Scientist: What surface of the target does this binder cover?

Colleague: The target is a Pseudomonas lytic transglycosylase subunit, and the site is a broad hydrophobic patch formed by helices, strands and loops, with arginines around its rim. A 70-residue minibinder lays two helices and their connecting loop across it. Every structure and every effect on binding here is computed, not measured.

Scientist: The target sequence is MLFAIALQESGARLRGHLMPWPWTLNVAGKPQRFARRDEACAALKQALIRHDPKRIDVGLGQTNLGYHPDRYHSACEALDPRANLAVTAALLRAHYADSGDWAVAAGRYHRPAGGKPAARYRRQFSQHWQRVQAVVASPRGPQP

The starting binder is MKKKKSSKEEIIEELEQMLYTLQIMIEVSVEFIDDTPKFSEKDRKNMKRVYRLMKEAYNELLEELKEVKQ

Each trial mutates the parent, the best binder design so far. What happens with Met25Leu + Leu53Glu?

Colleague: Met25, in the binder's first helix, rests on the target's Phe3, Ala6 and Leu85. Leu53, in its second, lies against target Gln133, Val136 and Ala137. The variant is predicted to bind worse, with no reliable placement. A charge beside Val136 or a branched side chain at 25 could be responsible.

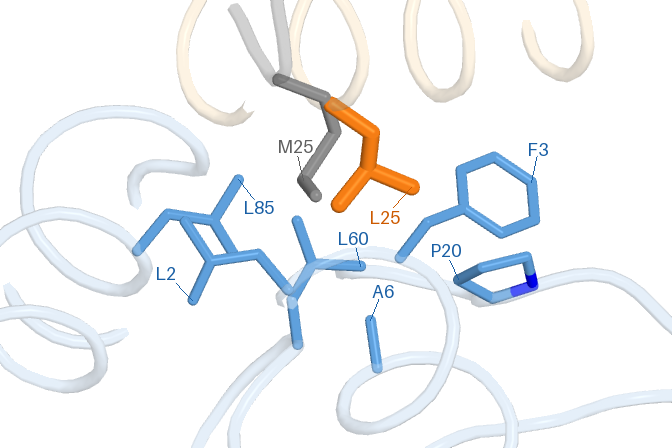
Met25Leu near target Phe3, Ala6 and Leu85, with the old side chain gray, the new one orange and target residues blue. Throughout, dashed lines are the polar contacts of just the one model drawn; the text follows the consensus of the predictions, so the two can differ.

Scientist: What about Glu31Val + Arg49Pro?

Colleague: Glu31 forms a salt bridge with target Arg82, and Arg49 only grazes target Gln133. This is a poorer predicted binder, and its position on the target is uncertain. Valine cannot pair with a charge, and proline probably disrupts the second helix.

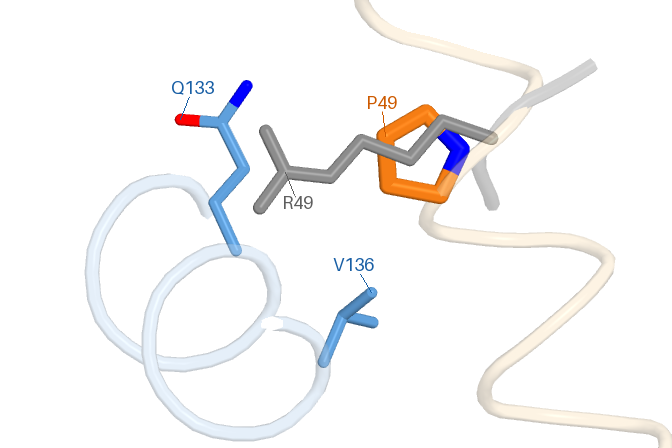
Arg49Pro with target Gln133 and Val136.

Scientist: And Thr36Ser + Gln70Lys?

Colleague: Thr36, in the connecting loop, hydrogen-bonds to target Arg93 and leans on target Trp102. Gln70, at the tail, has no consistent partner. The pair is predicted to bind better and becomes the parent. Ser36 keeps the tryptophan contact without the hydrogen bond, and Lys70 stays free, so the contacts don't explain the gain.

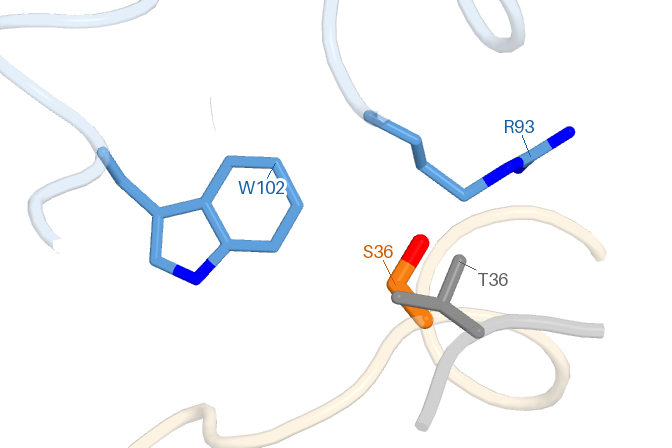
Thr36Ser with target Arg93 and Trp102.

Scientist: How does Lys38Arg fare?

Colleague: Lys38, in the same loop, lies against target Tyr96. With arginine, the design is predicted to bind worse. It retains that contact and adds a backbone hydrogen bond with Tyr96, leaving the decline unexplained. An extra hydrogen bond does not guarantee improvement.

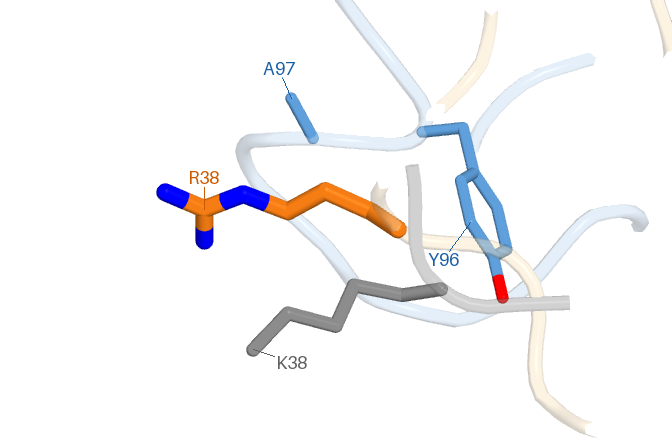
Lys38Arg with target Tyr96 and Ala97.

Scientist: What does Met25Tyr + Phe39Tyr do?

Colleague: In this parent, Met25 nestles among the target's Leu2, Phe3, Ala6 and Leu85, while Phe39 meets its Trp102. The result is a far poorer predicted binder, with no dependable arrangement of the complex. I suspect a rigid ring fits badly where flexible methionine sits, though the second tyrosine may contribute.

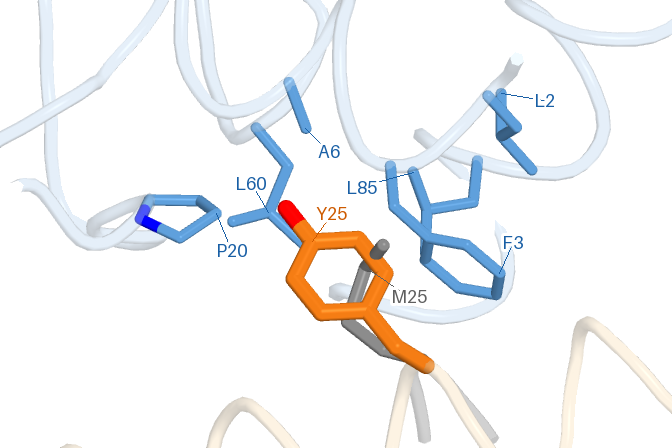
Met25Tyr with target Leu2, Phe3, Ala6 and Leu85.

Scientist: What about Ala57Leu alone?

Colleague: Ala57, in the second helix, has no lasting contact with the target. The mutant is a better predicted binder and is carried forward. Leucine reaches target His17 and Val136, probably filling space that alanine leaves empty. The first helix's contacts shift too, with binder Glu13 gaining a salt bridge to target Arg36 and binder Gln17 a hydrogen bond to the backbone of target Ala35.

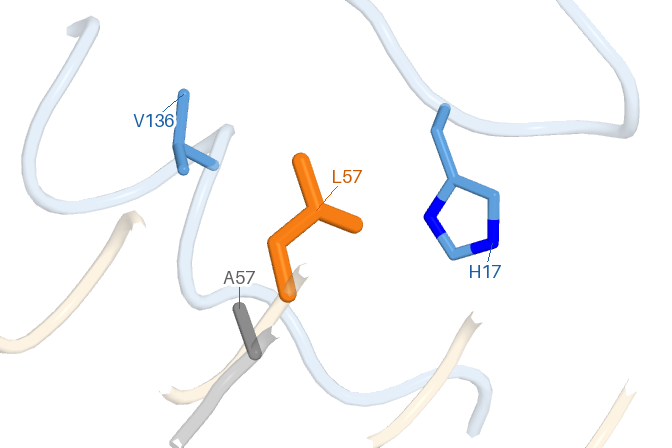
Ala57Leu with target His17 and Val136.

Scientist: And Phe32Tyr + Leu57Phe + Glu60Tyr?

Colleague: Phe32 is surrounded by the target's Met1, Leu2, Ala89, Leu92, Arg93 and Trp102. Leu57 has the contacts just described, and Glu60 brushes target His17 and Arg140. Together these are predicted to bind far worse, and the binder finds no convincing position. A hydroxyl may be hard to bury around position 32, or the other new rings may crowd the interface.

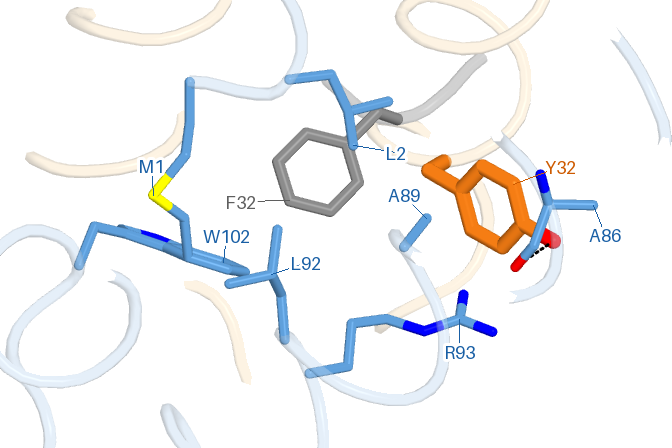
Phe32Tyr with target Leu2, Ala89, Leu92, Arg93 and Trp102.

Scientist: What comes of Asp43Pro + Asn46His + Glu64Ile?

Colleague: All three lie in the second helix. Asp43 skims target Trp102, Asn46 rests on target Trp129, and Glu64 pairs with target Arg15. This combination is a much poorer predicted binder, without a trustworthy model of its contacts. Losing the salt bridge, straining the helix with proline or crowding Trp129 could each matter.

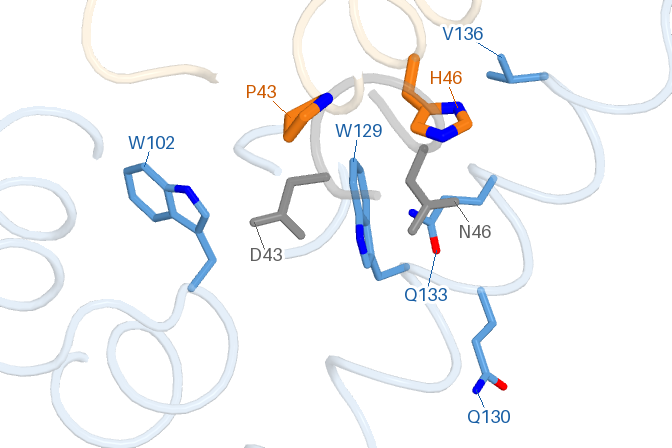
Asn46His and Asp43Pro with target Trp102, Trp129 and Gln133.

Scientist: How about Leu53Met?

Colleague: Leu53 currently touches target Gln133 and Val136. The mutant is predicted to bind about as well as the parent, so leucine stays. Methionine holds on to Val136 and trades Gln133 for target Phe3, suggesting that either hydrophobic shape serves here.

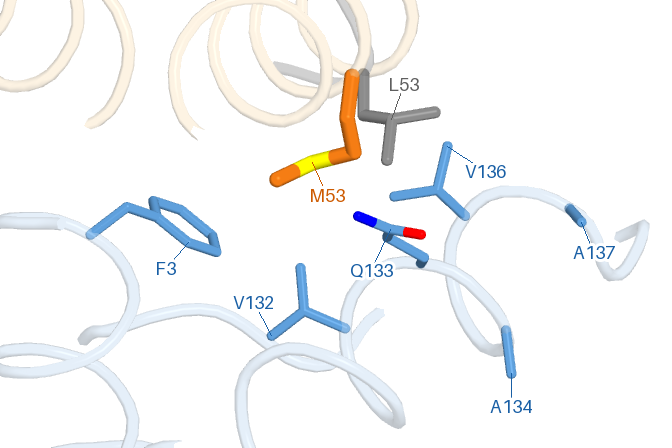
Leu53Met with target Phe3, Gln133 and Val136.

Scientist: And Glu27Tyr + Met47Ile?

Colleague: Glu27 makes a salt bridge with target Arg82, and Met47 lies against the target's Met1. The design is predicted to bind far worse. Tyrosine still touches Arg82 but cannot balance its charge, while the shorter isoleucine loses hold of Met1. Both losses are plausible causes. The binder also loses its contacts with target Ala35 and Leu60.

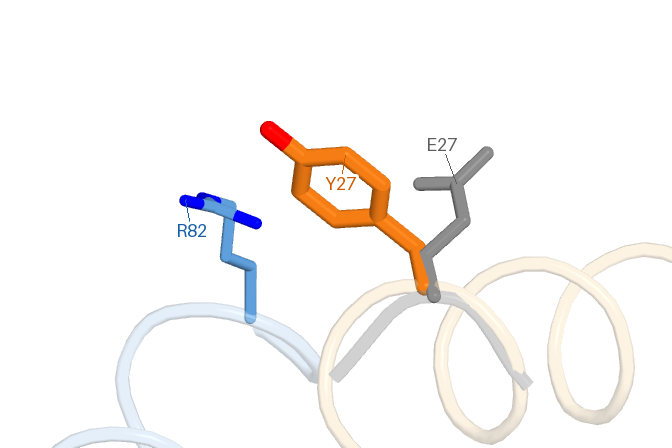
Glu27Tyr with target Arg82.

Scientist: What happens with Tyr20Asn?

Colleague: Tyr20, in the first helix, sits against target Pro81. Asparagine makes a poorer predicted binder. It has no regular partner, and although some neighboring contacts form, the binder's salt bridge to target Arg36 and hydrogen bonds to target Trp23 and Ala35 disappear. An aromatic face suits a proline ring, and that pairing probably steadies this stretch of helix.

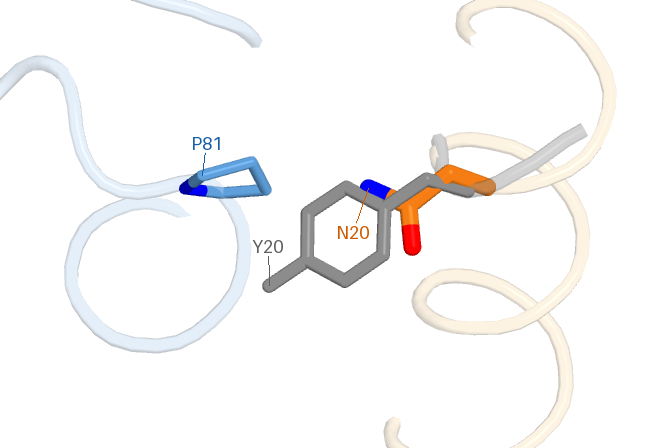
Tyr20Asn with target Pro81.

Scientist: What about Glu13Arg + Thr21Lys?

Colleague: Glu13 pairs with target Arg36, and Thr21 tucks against the target's Met19, Pro22 and Leu60. This variant is predicted to bind much worse, and the model cannot place it reliably. Arginine would face a like charge, and lysine would push a long, charged side chain into a nonpolar spot. Either could account for it.

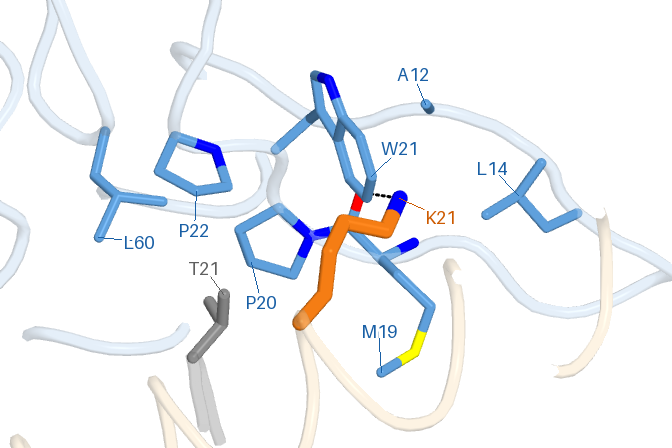
Thr21Lys with target Met19, Pro22 and Leu60.

Scientist: And Met1Leu + Phe39Gln?

Colleague: The binder's own Met1 has no settled contact, while Phe39 rests on target Trp102. Predicted binding is essentially unchanged, and the parent stands. The new leucine stays free and glutamine only brushes Trp102, so the ring at 39 appears dispensable.

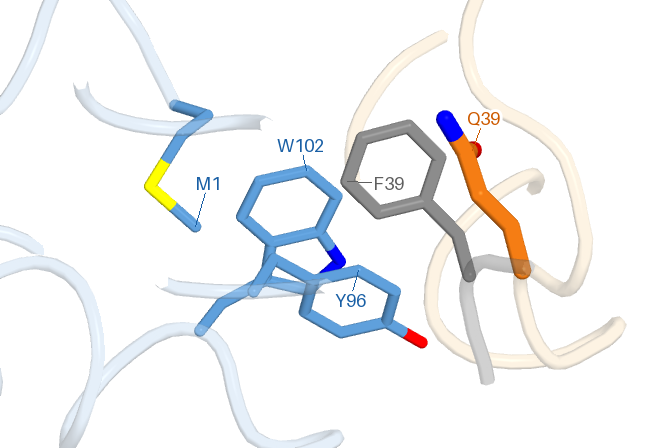
Phe39Gln with target Met1, Tyr96 and Trp102.

Scientist: How does Gln17Thr + Arg49Lys fare?

Colleague: Gln17 touches target Trp21 and hydrogen-bonds to target Trp23 and the backbone of Ala35. Arg49 now hydrogen-bonds to target Gln133. The pair is predicted to bind better and gives the new parent. Those hydrogen bonds go, and Lys49 has no stable partner, but Thr17 fits against the target's Trp21, Pro22 and Trp23, and binder Glu14 also reaches Trp21. Compact packing may outweigh the lost bonds, though neither mutation is tested alone.

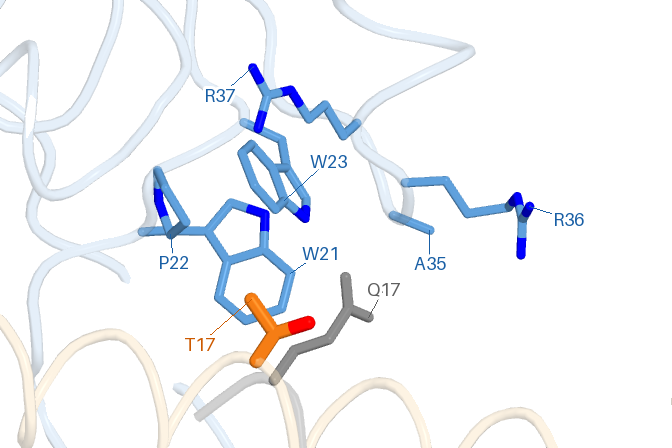
Gln17Thr with target Trp21, Pro22, Trp23 and Ala35.

Scientist: What does Ile11Gln + Asp43Glu + Met47Glu do?

Colleague: All three old residues make only glancing contacts with the target: Ile11 with Arg15, Asp43 with Trp102, and Met47 with Met1 and Trp129. This is a better predicted binder, and all three mutations are kept. Gln11 hydrogen-bonds to Arg15, while Glu47 lies against the target's Met1 and hydrogen-bonds to its backbone. Glu43 remains marginal, but binder Pro37 gains a backbone hydrogen bond with Trp102. Giving these polar groups partners probably helps, though the credit cannot be divided.

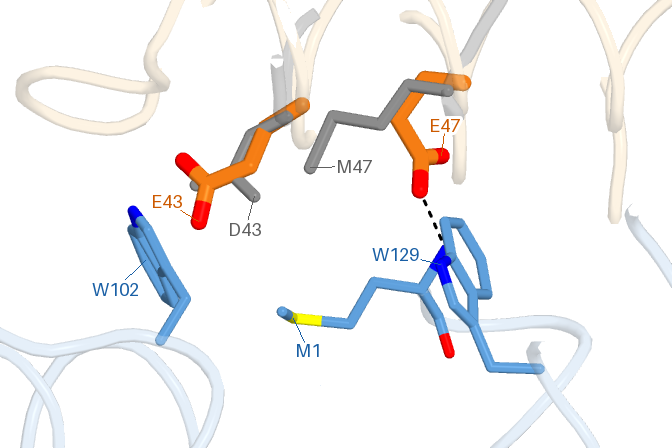
Met47Glu and Asp43Glu with target Met1, Trp102 and Trp129.

Scientist: And Glu13Asp + Lys38Asn?

Colleague: Glu13 lies against target Arg36 and pairs with its charge. Lys38 now just skims target Tyr96 and Trp102. The variant is predicted to bind about equally well and is not kept. Aspartate preserves the salt bridge and asparagine hydrogen-bonds to Tyr96, which suggests that charge matters more than length at 13.

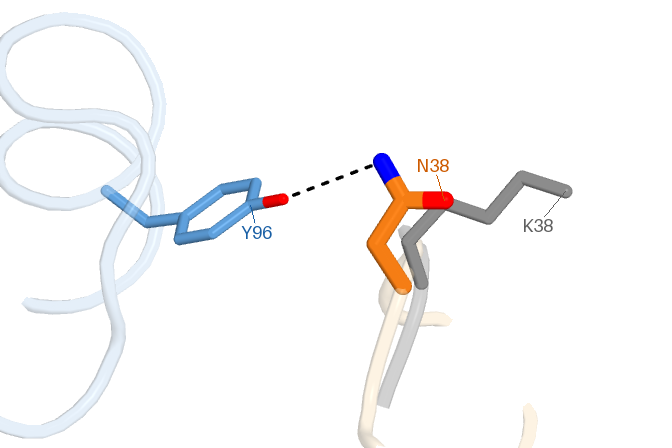
Lys38Asn with target Tyr96.

Scientist: What about Glu14Gln?

Colleague: Glu14 leans on target Trp21. Glutamine makes neither a better nor a poorer predicted binder, so the parent remains. It keeps that contact and also touches target Arg15. The position seems to work through shape, with no need for a charge.

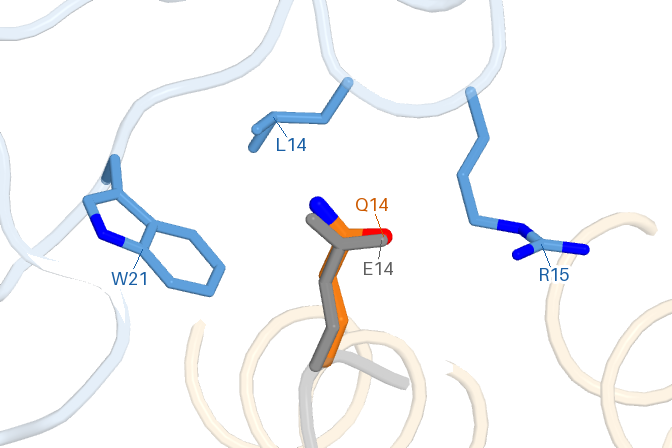
Glu14Gln with target Leu14, Arg15 and Trp21.

Scientist: Which design is best overall?

Colleague: The one carrying Ile11Gln + Gln17Thr + Thr36Ser + Asp43Glu + Met47Glu + Arg49Lys + Ala57Leu + Gln70Lys. It is predicted to bind far better than the start, and its interface is modelled with confidence.

Its sequence is MKKKKSSKEEQIEELETMLYTLQIMIEVSVEFIDDSPKFSEKERKNEKKVYRLMKELYNELLEELKEVKK

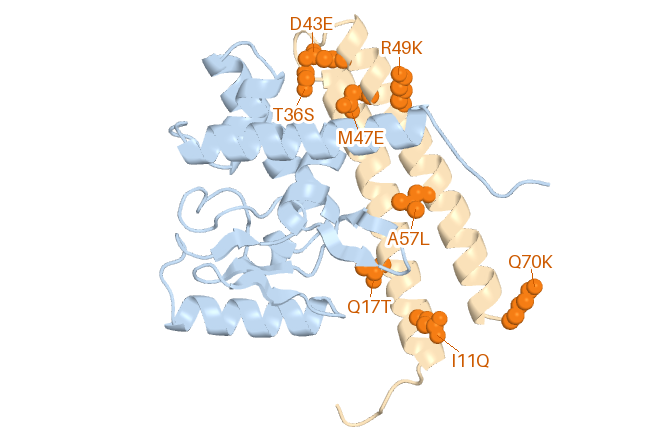
The final complex, with the target pale blue, the binder pale orange and side chains that differ from the start as orange spheres.

Scientist: So what does this target want from a binder?

Colleague: The predictions favor a hydrophobic center, with binder Met25 against target Phe3 and Leu85, and binder Phe32 among target Leu2, Ala89, Leu92 and Trp102. Along the first helix, they favor an aromatic ring at 20 over target Pro81 and compact threonines at 17 and 21. On the second, leucine or methionine at 53 covers target Val136, and leucine at 57 reaches target His17.

At the rim, the favored design pairs acidic residues at 13, 27 and 64 with the target's Arg36, Arg82 and Arg15. Its Gln11, Ser36 and Glu47 hydrogen-bond to the target's Arg15, Arg93 and Met1 backbone. Binder positions 14 and 39 appear more forgiving.

The predictions argue against asparagine at 20 and arginine at 38. Less firmly, because those mutations come in groups, they argue against tyrosine at 25 or 32, charges at 21 or 53, prolines in the second helix, and removing or reversing the charges that face the target's arginines.